The target is a DUF3006 domain-containing protein from Bacillota.

Target sequence: MGKKGIIDRFEGDFAVIETVDGRMINIKKHLLPENAREGDVIDLEHLSIDETSTRLRKEKIERLAERLFED

Starting nanobody (VHH), numbered sequentially along the chain: DVQLVESGGGLVQAGGSLRLSCAASGFTTKDAQDYWGRQAPGKGREWVSGIIDSRDTTYYADSVKGRFTISRDNAKNTLYLQMNNLKPEDTALYYCARLILGWKLPFYWGQGTQVTVSS

This is the structural model for those sequences.
């Protein structure tokens, strides 16, 4: 509970992850699933992709970007 | 807090060029999506161009493809729009916008810079 992060970027051998409380942590890339990408929501207890939260977040980002085109 | 300030607008003859800048203030280490939009008098807002990821993947509205180039310099925290072969229909208030890709997804707008293209 409350143990999630988002992958902000990759730097060398590390993923830079923003935790729910706003801190930035580094986790070695090979400890994460091979298919992990920037923007993925990570379950930090299991070091796995939270697919549902990742999909919902991507949809929210798309809706926010669409507001630029209001007629 | 992030503030966006556009500059580089002005009056230019058709066929001319301008380069717009969008200076972002405030500190952030987070990735962002950056956009240019425009609004002509009496019309709705029109999306012009965007940079959507850390690889600087770019997109353009059909009306500006081949004429406009978006870019950014993350070290200077600045977004650019190079506008070439300008046409009178490009006349508009041009504004930048930024979506910070943190948990809260805050979204910021600039106030805009006027571009006027005369024939």
């Amino acid at each position: 509970m409350g143990k999630k992060g988002i992958i902000d970027r990759f730097e060398g051998d590390f993923a830079v992850i923003e935790t729910v409380d706003g801190r930035m942590i580094n986790i070695k890339k090979h400890l994460l699933p091979e298919n992990a990408r920037e923007g993925d929501v990570i379950d930090l207890e299991h070091l796995s992709i939270d697919e549902t939260s990742t999909r919902l977040r991507k949809e929210k980002i798309e809706r926010l970007a669409e507001r630029l085109f209001e007629d | 807090d992030v503030q966006l300030v556009e500059s580089g607008g002005g009056l230019v003859q058709a066929g001319g060029s301008l380069r717009l800048s969008c200076a972002a203030s405030g500190f952030t280490t987070k990735d962002a999506q950056d956009y240019w939009g425009r609004q002509a008098p009496g019309k709705g807002r029109e999306w012009v161009s965007g940079i959507i990821d850390s690889r600087d993947t770019t997109y353009y509205a059909d009306s500006v493809k081949g004429r406009f180039t978006i870019s950014r310099d993350n070290a200077k925290n600045t977004l650019y729009l190079q506008m070439n072969n300008l046409k009178p229909e490009d006349t508009a208030l041009y504004y930048c916008a930024r979506l910070i890709l943190g948990w809260k997804l805050p979204f910021y707008w600039g106030q805009g810079t006027q571009v006027t293209v005369s024939s």

All structures and effects on binding are plausible estimates from a prediction model, not measurements.

The first variant, L105A, ranks far lower than the starting design, which remains the current lead. In the binder's CDR3, Leu105 lies against a target helix at Arg57, Lys60, Ile61 and Leu64. With alanine, no reliable binding pose emerges. A methyl group is probably too short to cover this surface of hydrophobic side chains and the aliphatic stems of basic ones.

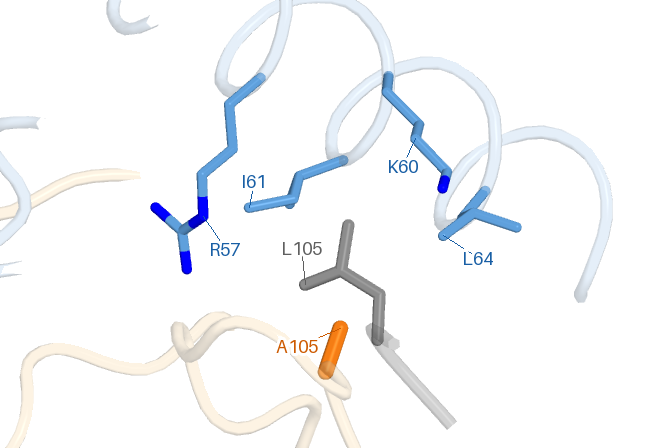
L105A beside target Arg57, Lys60, Ile61 and Leu64, with the old side chain gray, the new one orange and target residues blue. The close-ups each come from a single predicted structure, whose polar contacts are dashed; the discussion ignores those that don't recur across predictions.

G102A, also in CDR3, is predicted to be tolerated, without advantage. Alanine keeps glycine's backbone hydrogen bond to target Arg57, so there appears to be room for a methyl group. Elsewhere, binder Lys30 gains a salt bridge to target Asp8, while target Leu68 exchanges contact with binder Phe107 for Tyr95. Glycine stays.

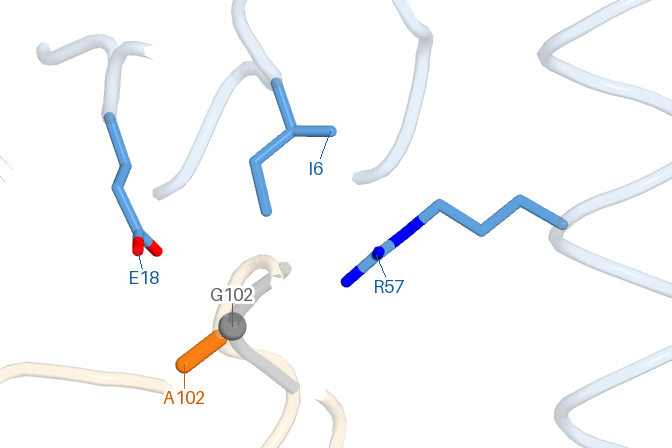
G102A with target Ile6, Glu18 and Arg57.

With G102E, predicted binding is greatly reduced, and the binder can no longer be placed with confidence. Glutamate might seem a natural partner for target Arg57, but the original bond uses the binder's backbone and needs no side chain. The added bulk, or a negative charge near target Glu18, may prevent the loop from settling.

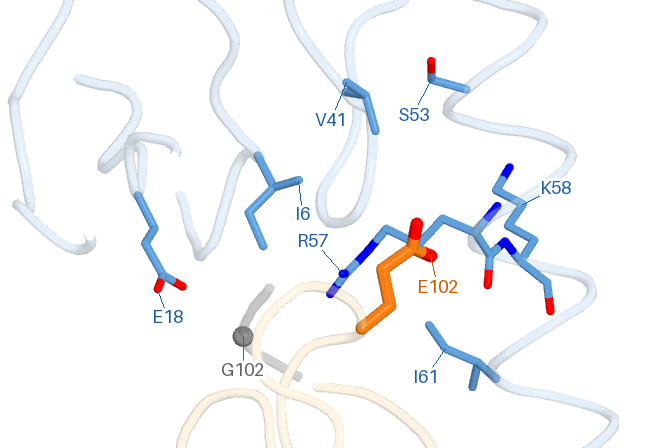
G102E, overlaid on the earlier pose, among target Ile6, Glu18, Arg57 and Ile61.

The predicted effect of L101I, one residue earlier in CDR3, is negative. Leu101 forms a backbone hydrogen bond to target Arg57, whereas isoleucine loses it and only grazes the surface around target Ile6, Arg57 and Ile61. The two side chains have the same size, so shape is the likely cause: isoleucine branches next to the backbone and may restrict its approach.

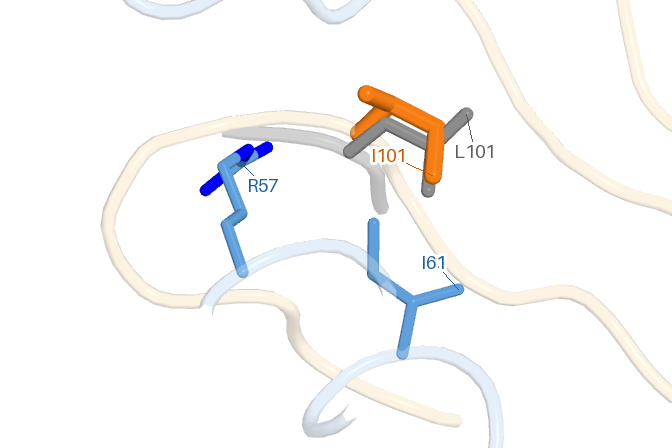
L101I next to target Arg57 and Ile61.

L105K is predicted to be severely damaging. Leucine's contacts with the target helix give way to an uncertain pose. Lysine has the length that alanine lacks, but it would bring a positive charge close to target Arg57 and Lys60, and it is probably a poor cover for the hydrophobic Ile61 and Leu64 beside them.

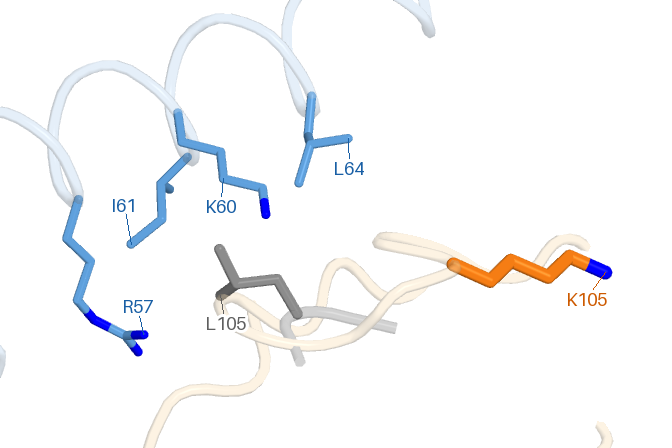
L105K, overlaid on the earlier pose, with target Arg57, Lys60, Ile61 and Leu64.

With L105Y, predicted affinity decreases sharply. Again no dependable complex is obtained, so there are no new contacts to inspect. A rigid ring with a polar tip may fit badly where leucine rests on the helix. Together with alanine and lysine, this suggests a site that selects for both moderate size and aliphatic character.

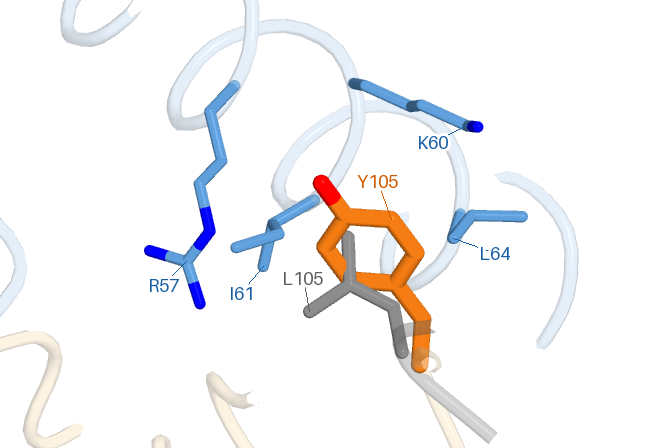
L105Y facing target Arg57, Lys60, Ile61 and Leu64.

G102W ranks far lower than the current lead. Glycine brings the CDR3 backbone within bonding distance of target Arg57, but the tryptophan variant has no well-defined position on the target. Since an uncharged ring fares as poorly as glutamate, while alanine is tolerated, lack of space is the simplest inference.

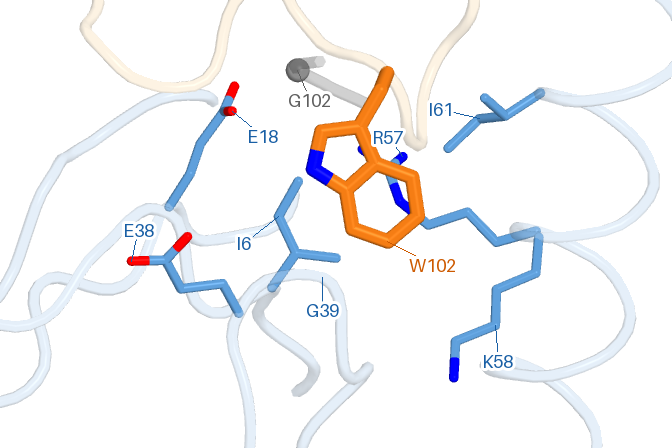
G102W, overlaid on the earlier pose, near target Ile6, Glu18, Arg57 and Ile61.

For L101E, the predicted effect is strongly negative. Leucine's backbone bond to target Arg57 belongs to a pose that is no longer recovered reliably. Glutamate would put a carboxylate near hydrophobic target Ile61, where shedding its water may cost more than the nearby arginine can repay. The starting design is still the current lead.

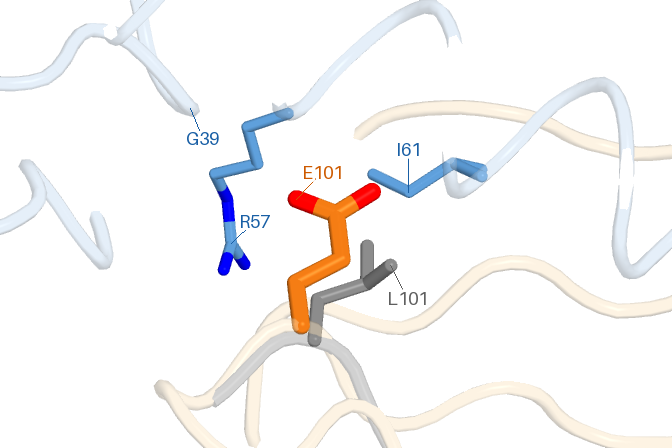
L101E with target Gly39, Arg57 and Ile61.

The double mutation G102R/W103N greatly reduces predicted binding and leaves the pose unresolved. Binder Trp103 normally spreads across two target strands, covering Lys4, Gly5, Ile6, Glu18, Thr19 and Val20, and hydrogen bonds to the backbone of Glu18 and Thr19. Asparagine cannot span that area, and arginine adds bulk at an apparently cramped position. Either could explain the result, and this variant does not separate them.

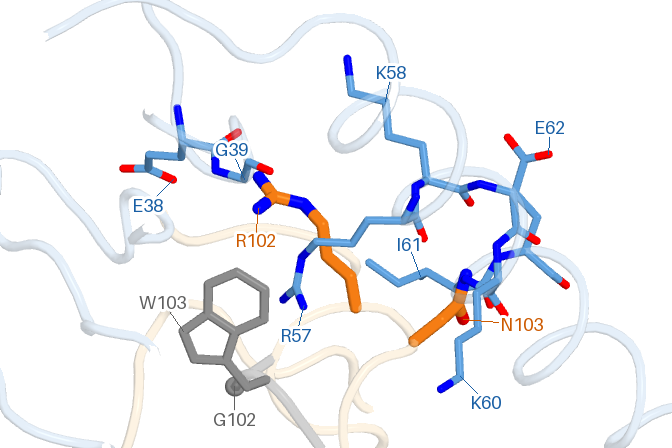
G102R/W103N, overlaid on the earlier pose, with target Glu38, Gly39 and Arg57 through Glu62.

D31L, in CDR1, improves predicted binding and becomes the current lead. Binder Asp31 makes a backbone hydrogen bond to target Asp8, but holds its negative charge close to target Glu38. Leucine preserves the bond and rests against both acidic residues, probably replacing repulsion with useful packing. Nearby, binder Lys30 gives up its salt bridge to target Glu18 for a backbone bond to Asp8 and contact with Arg9.

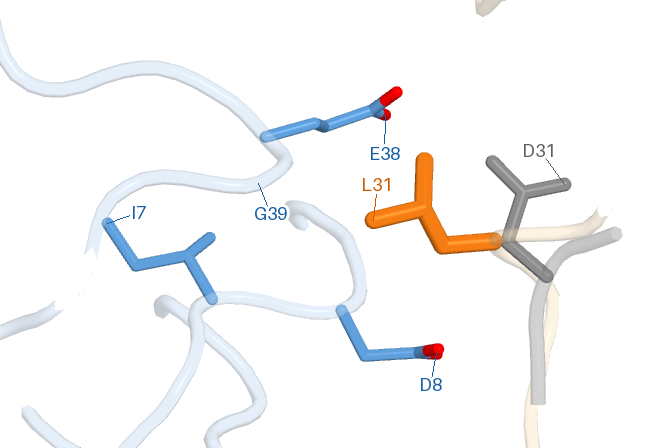
D31L among target Ile7, Asp8, Glu38 and Gly39.

K30R leaves predicted binding essentially unchanged, and lysine is retained. Arginine makes the same backbone bond to target Asp8 and also lies along target Arg9, although the two positive charges now come close. The bond does not depend on the side-chain tip, which may explain why either long residue serves.

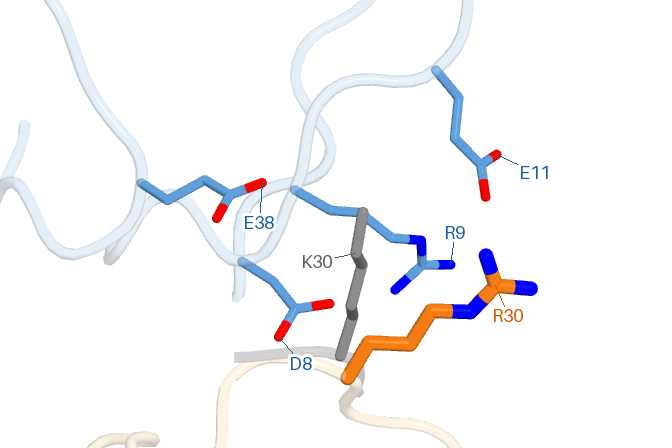
K30R with target Asp8, Arg9, Glu11 and Glu38.

With F107V, near the end of CDR3, predicted affinity increases, and the mutation is carried forward. Phenylalanine and valine both touch target Leu68, so that contact alone does not explain the gain. The smaller residue may let the helix seat better: binder Leu99 now reaches target Leu64, binder Tyr95 meets target Phe69, and binder Arg45 bonds to the backbone of Leu68. A close approach between binder Arg55 and target Arg37 also disappears.

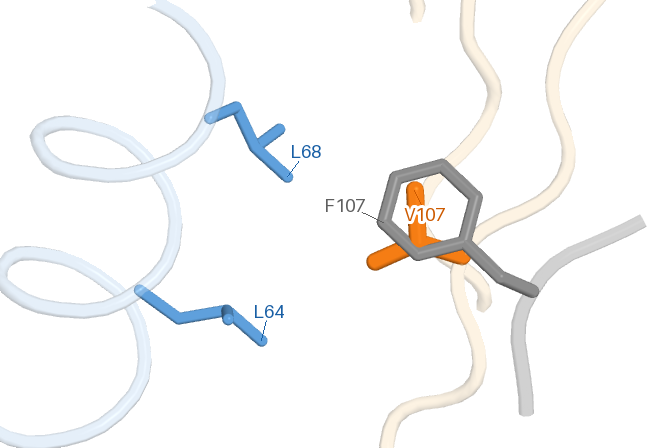
F107V beside target Leu64 and Leu68.

T29N/K104Q is predicted to be advantageous, and both mutations enter the current lead. In CDR1, Thr29 touches target Arg9 and bonds to it through the backbone. Asn29 instead hydrogen bonds to target Glu18 and lies against Met24, while binder Thr28 takes over the bond to Arg9. Position 104 in CDR3 has no persistent target contact as either lysine or glutamine. The visible rearrangement is mainly in CDR1, but neither mutation is tested alone, so the credit cannot be assigned.

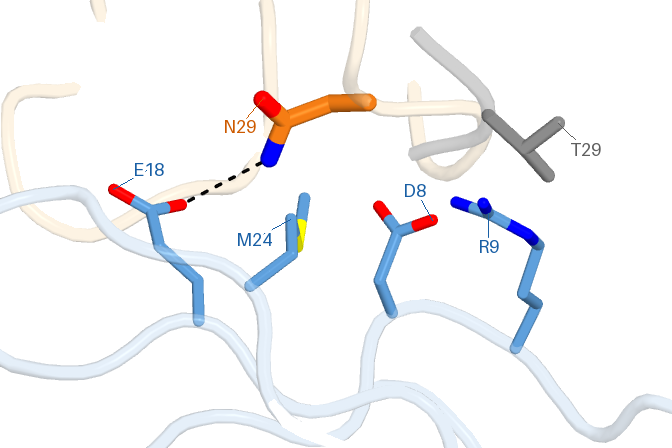
T29N, with the old binder overlaid on the new pose, near target Asp8, Arg9, Glu18 and Met24.

L99M/W103Y ranks lower and is set aside. Methionine keeps leucine's contact with target Leu64 and extends to Ala65. Tyrosine covers much of tryptophan's site on the target strands, but loses contact with Glu18 and Val41, and bonds to the backbone of Gly5 instead of Glu18. The smaller aromatic footprint is a plausible cause, though methionine may contribute.

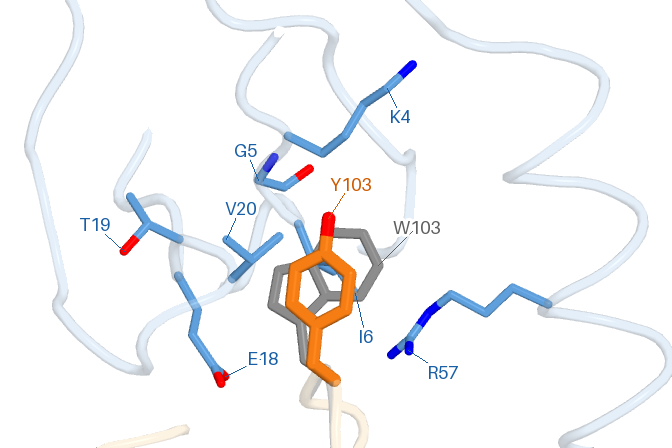
W103Y over target Lys4, Gly5, Ile6, Glu18, Thr19 and Val20.

G102Y/V107F is predicted to be strongly damaging. Binder Tyr102 keeps the backbone bond to target Arg57 and touches Glu18, while Phe107, like valine, contacts target Leu68. In CDR1, however, Asn29 loses target Glu18 and Met24, and Leu31 loses target Glu38. Tyrosine may crowd that neighboring loop, but the variant also reverses a favorable mutation at 107, so both changes may count.

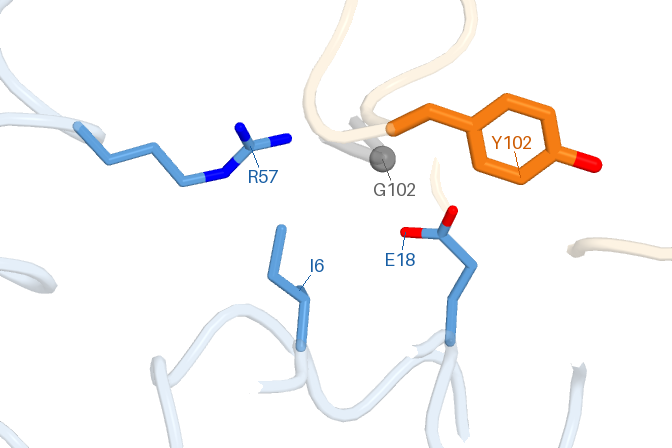
G102Y with target Ile6, Glu18 and Arg57.

K30R, now made next to Asn29, has a neutral predicted effect and is not adopted. Lysine and arginine each bond through the backbone to target Asp8 and lean on Arg9. Their equivalence thus survives the rearrangement of CDR1.

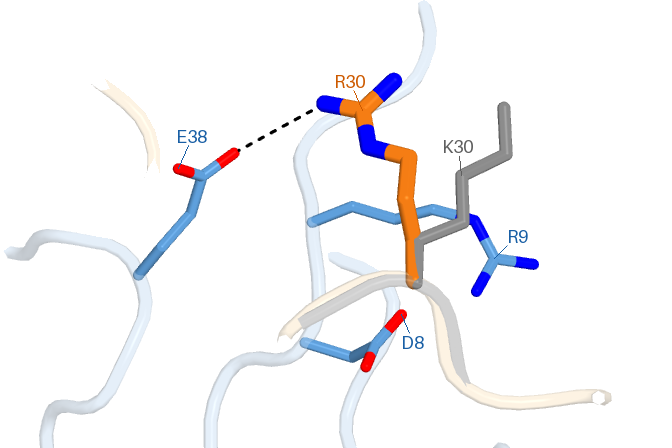
K30R beside target Asp8, Arg9 and Glu38.

With L31G, predicted affinity decreases. Glycine retains the backbone bond to target Asp8 but gives up leucine's packing against Asp8 and Glu38, and a new bond from binder Asn29 to Asp8 does not compensate. Because glycine is also uncharged, the comparison suggests that leucine contributes through its bulk, or by steadying the loop, beyond simply removing an acid.

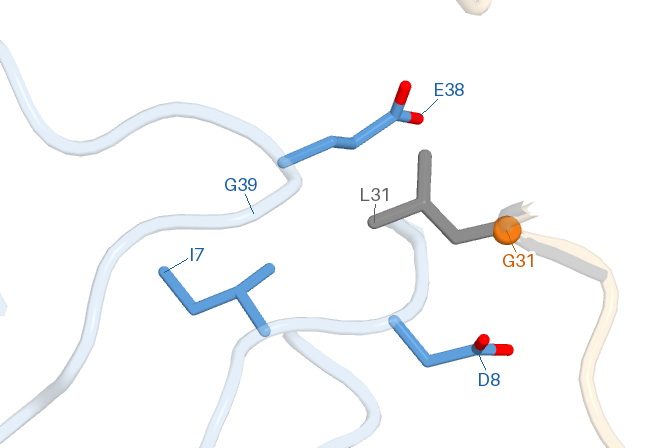
L31G among target Ile7, Asp8, Glu38 and Gly39.

S54T, in CDR2, ranks about level with the current lead. Serine hydrogen bonds to target Glu38, whereas threonine packs against it, and binder Arg45 gains a backbone bond to target Asp71. These changes appear to balance, and serine is kept.

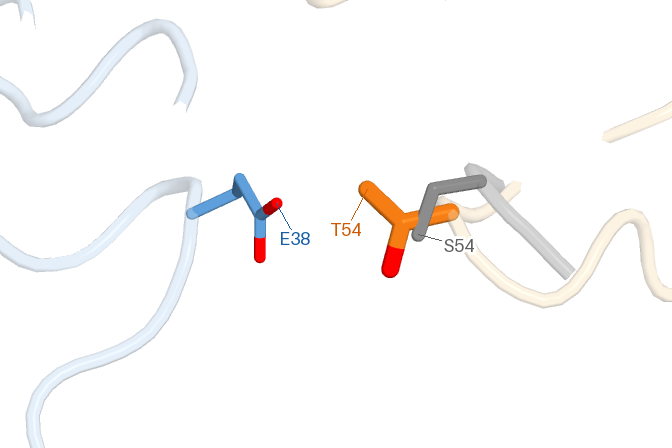
S54T next to target Glu38.

For L31S/Q33F, predicted binding is much reduced. Binder Gln33 only skims the target, while phenylalanine engages target Ala65, Leu68 and Phe69. Ser31, however, keeps none of leucine's steady contacts, including the backbone bond to target Asp8. Binder Lys30 turns from target Arg9 to a salt bridge with Glu38, which loses its bond to binder Ser54. The new packing apparently cannot offset a displaced CDR1, though the share of each mutation is unknown.

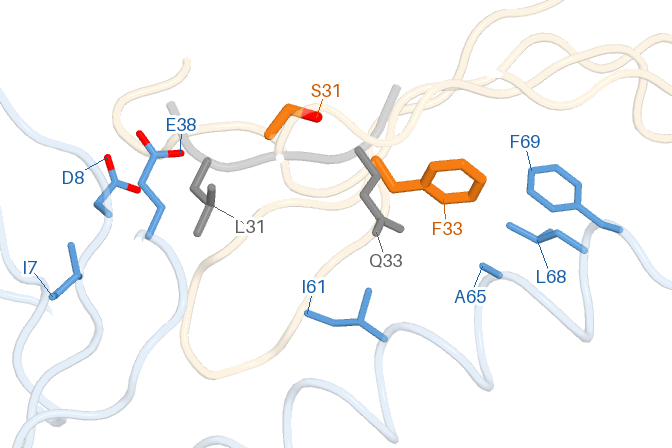
L31S/Q33F with target Asp8, Glu38, Ala65, Leu68 and Phe69.

The best design overall carries T29N/D31L/K104Q/F107V. It ranks far higher than the starting nanobody, and its interface is predicted with confidence.

Final sequence: DVQLVESGGGLVQAGGSLRLSCAASGFTNKLAQDYWGRQAPGKGREWVSGIIDSRDTTYYADSVKGRFTISRDNAKNTLYLQMNNLKPEDTALYYCARLILGWQLPVYWGQGTQVTVSS

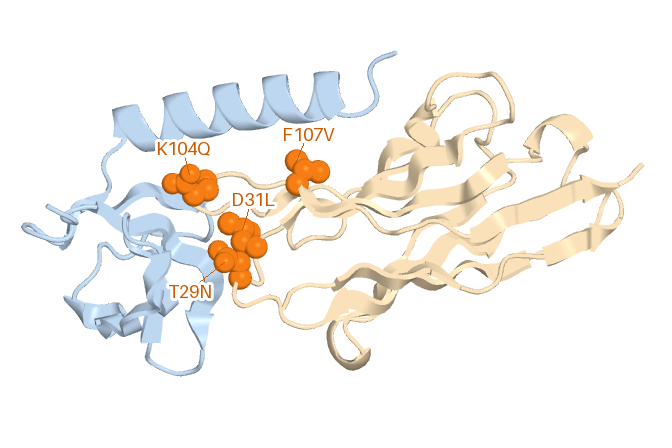
The final complex, with the target pale blue, the binder pale orange and the side chains that differ from the start as orange spheres.

The predictions favor a binder whose CDR3 bridges the target's strands and helix. A broad aromatic side chain, Trp103, covers the strands and bonds to the backbone of target Glu18, although its replacements are tested only in double mutations. Binder positions 101 and 102 present their backbone to target Arg57, with leucine preferred at the first and glycine or alanine at the second. Position 105 favors leucine against target Lys60 and Ile61. Further along the helix, binder Leu99 meets target Leu64, valine is preferred to phenylalanine at 107, and binder Tyr35, Trp47 and Trp109 surround target Leu68 and Phe69.

In CDR1, the predictions favor backbone bonds from positions 28, 30 and 31 to target Arg9 and Asp8, with either lysine or arginine at 30 and leucine at 31. Binder Asn29, favored jointly with Gln104, offers a polar partner to target Glu18, and CDR2 position 54 accepts serine or threonine. The changes to avoid in the binder are an acid or loss of bulk at 31, isoleucine or glutamate at 101, a large side chain at 102, a very small, charged or aromatic one at 105, and probably anything smaller than tryptophan at 103.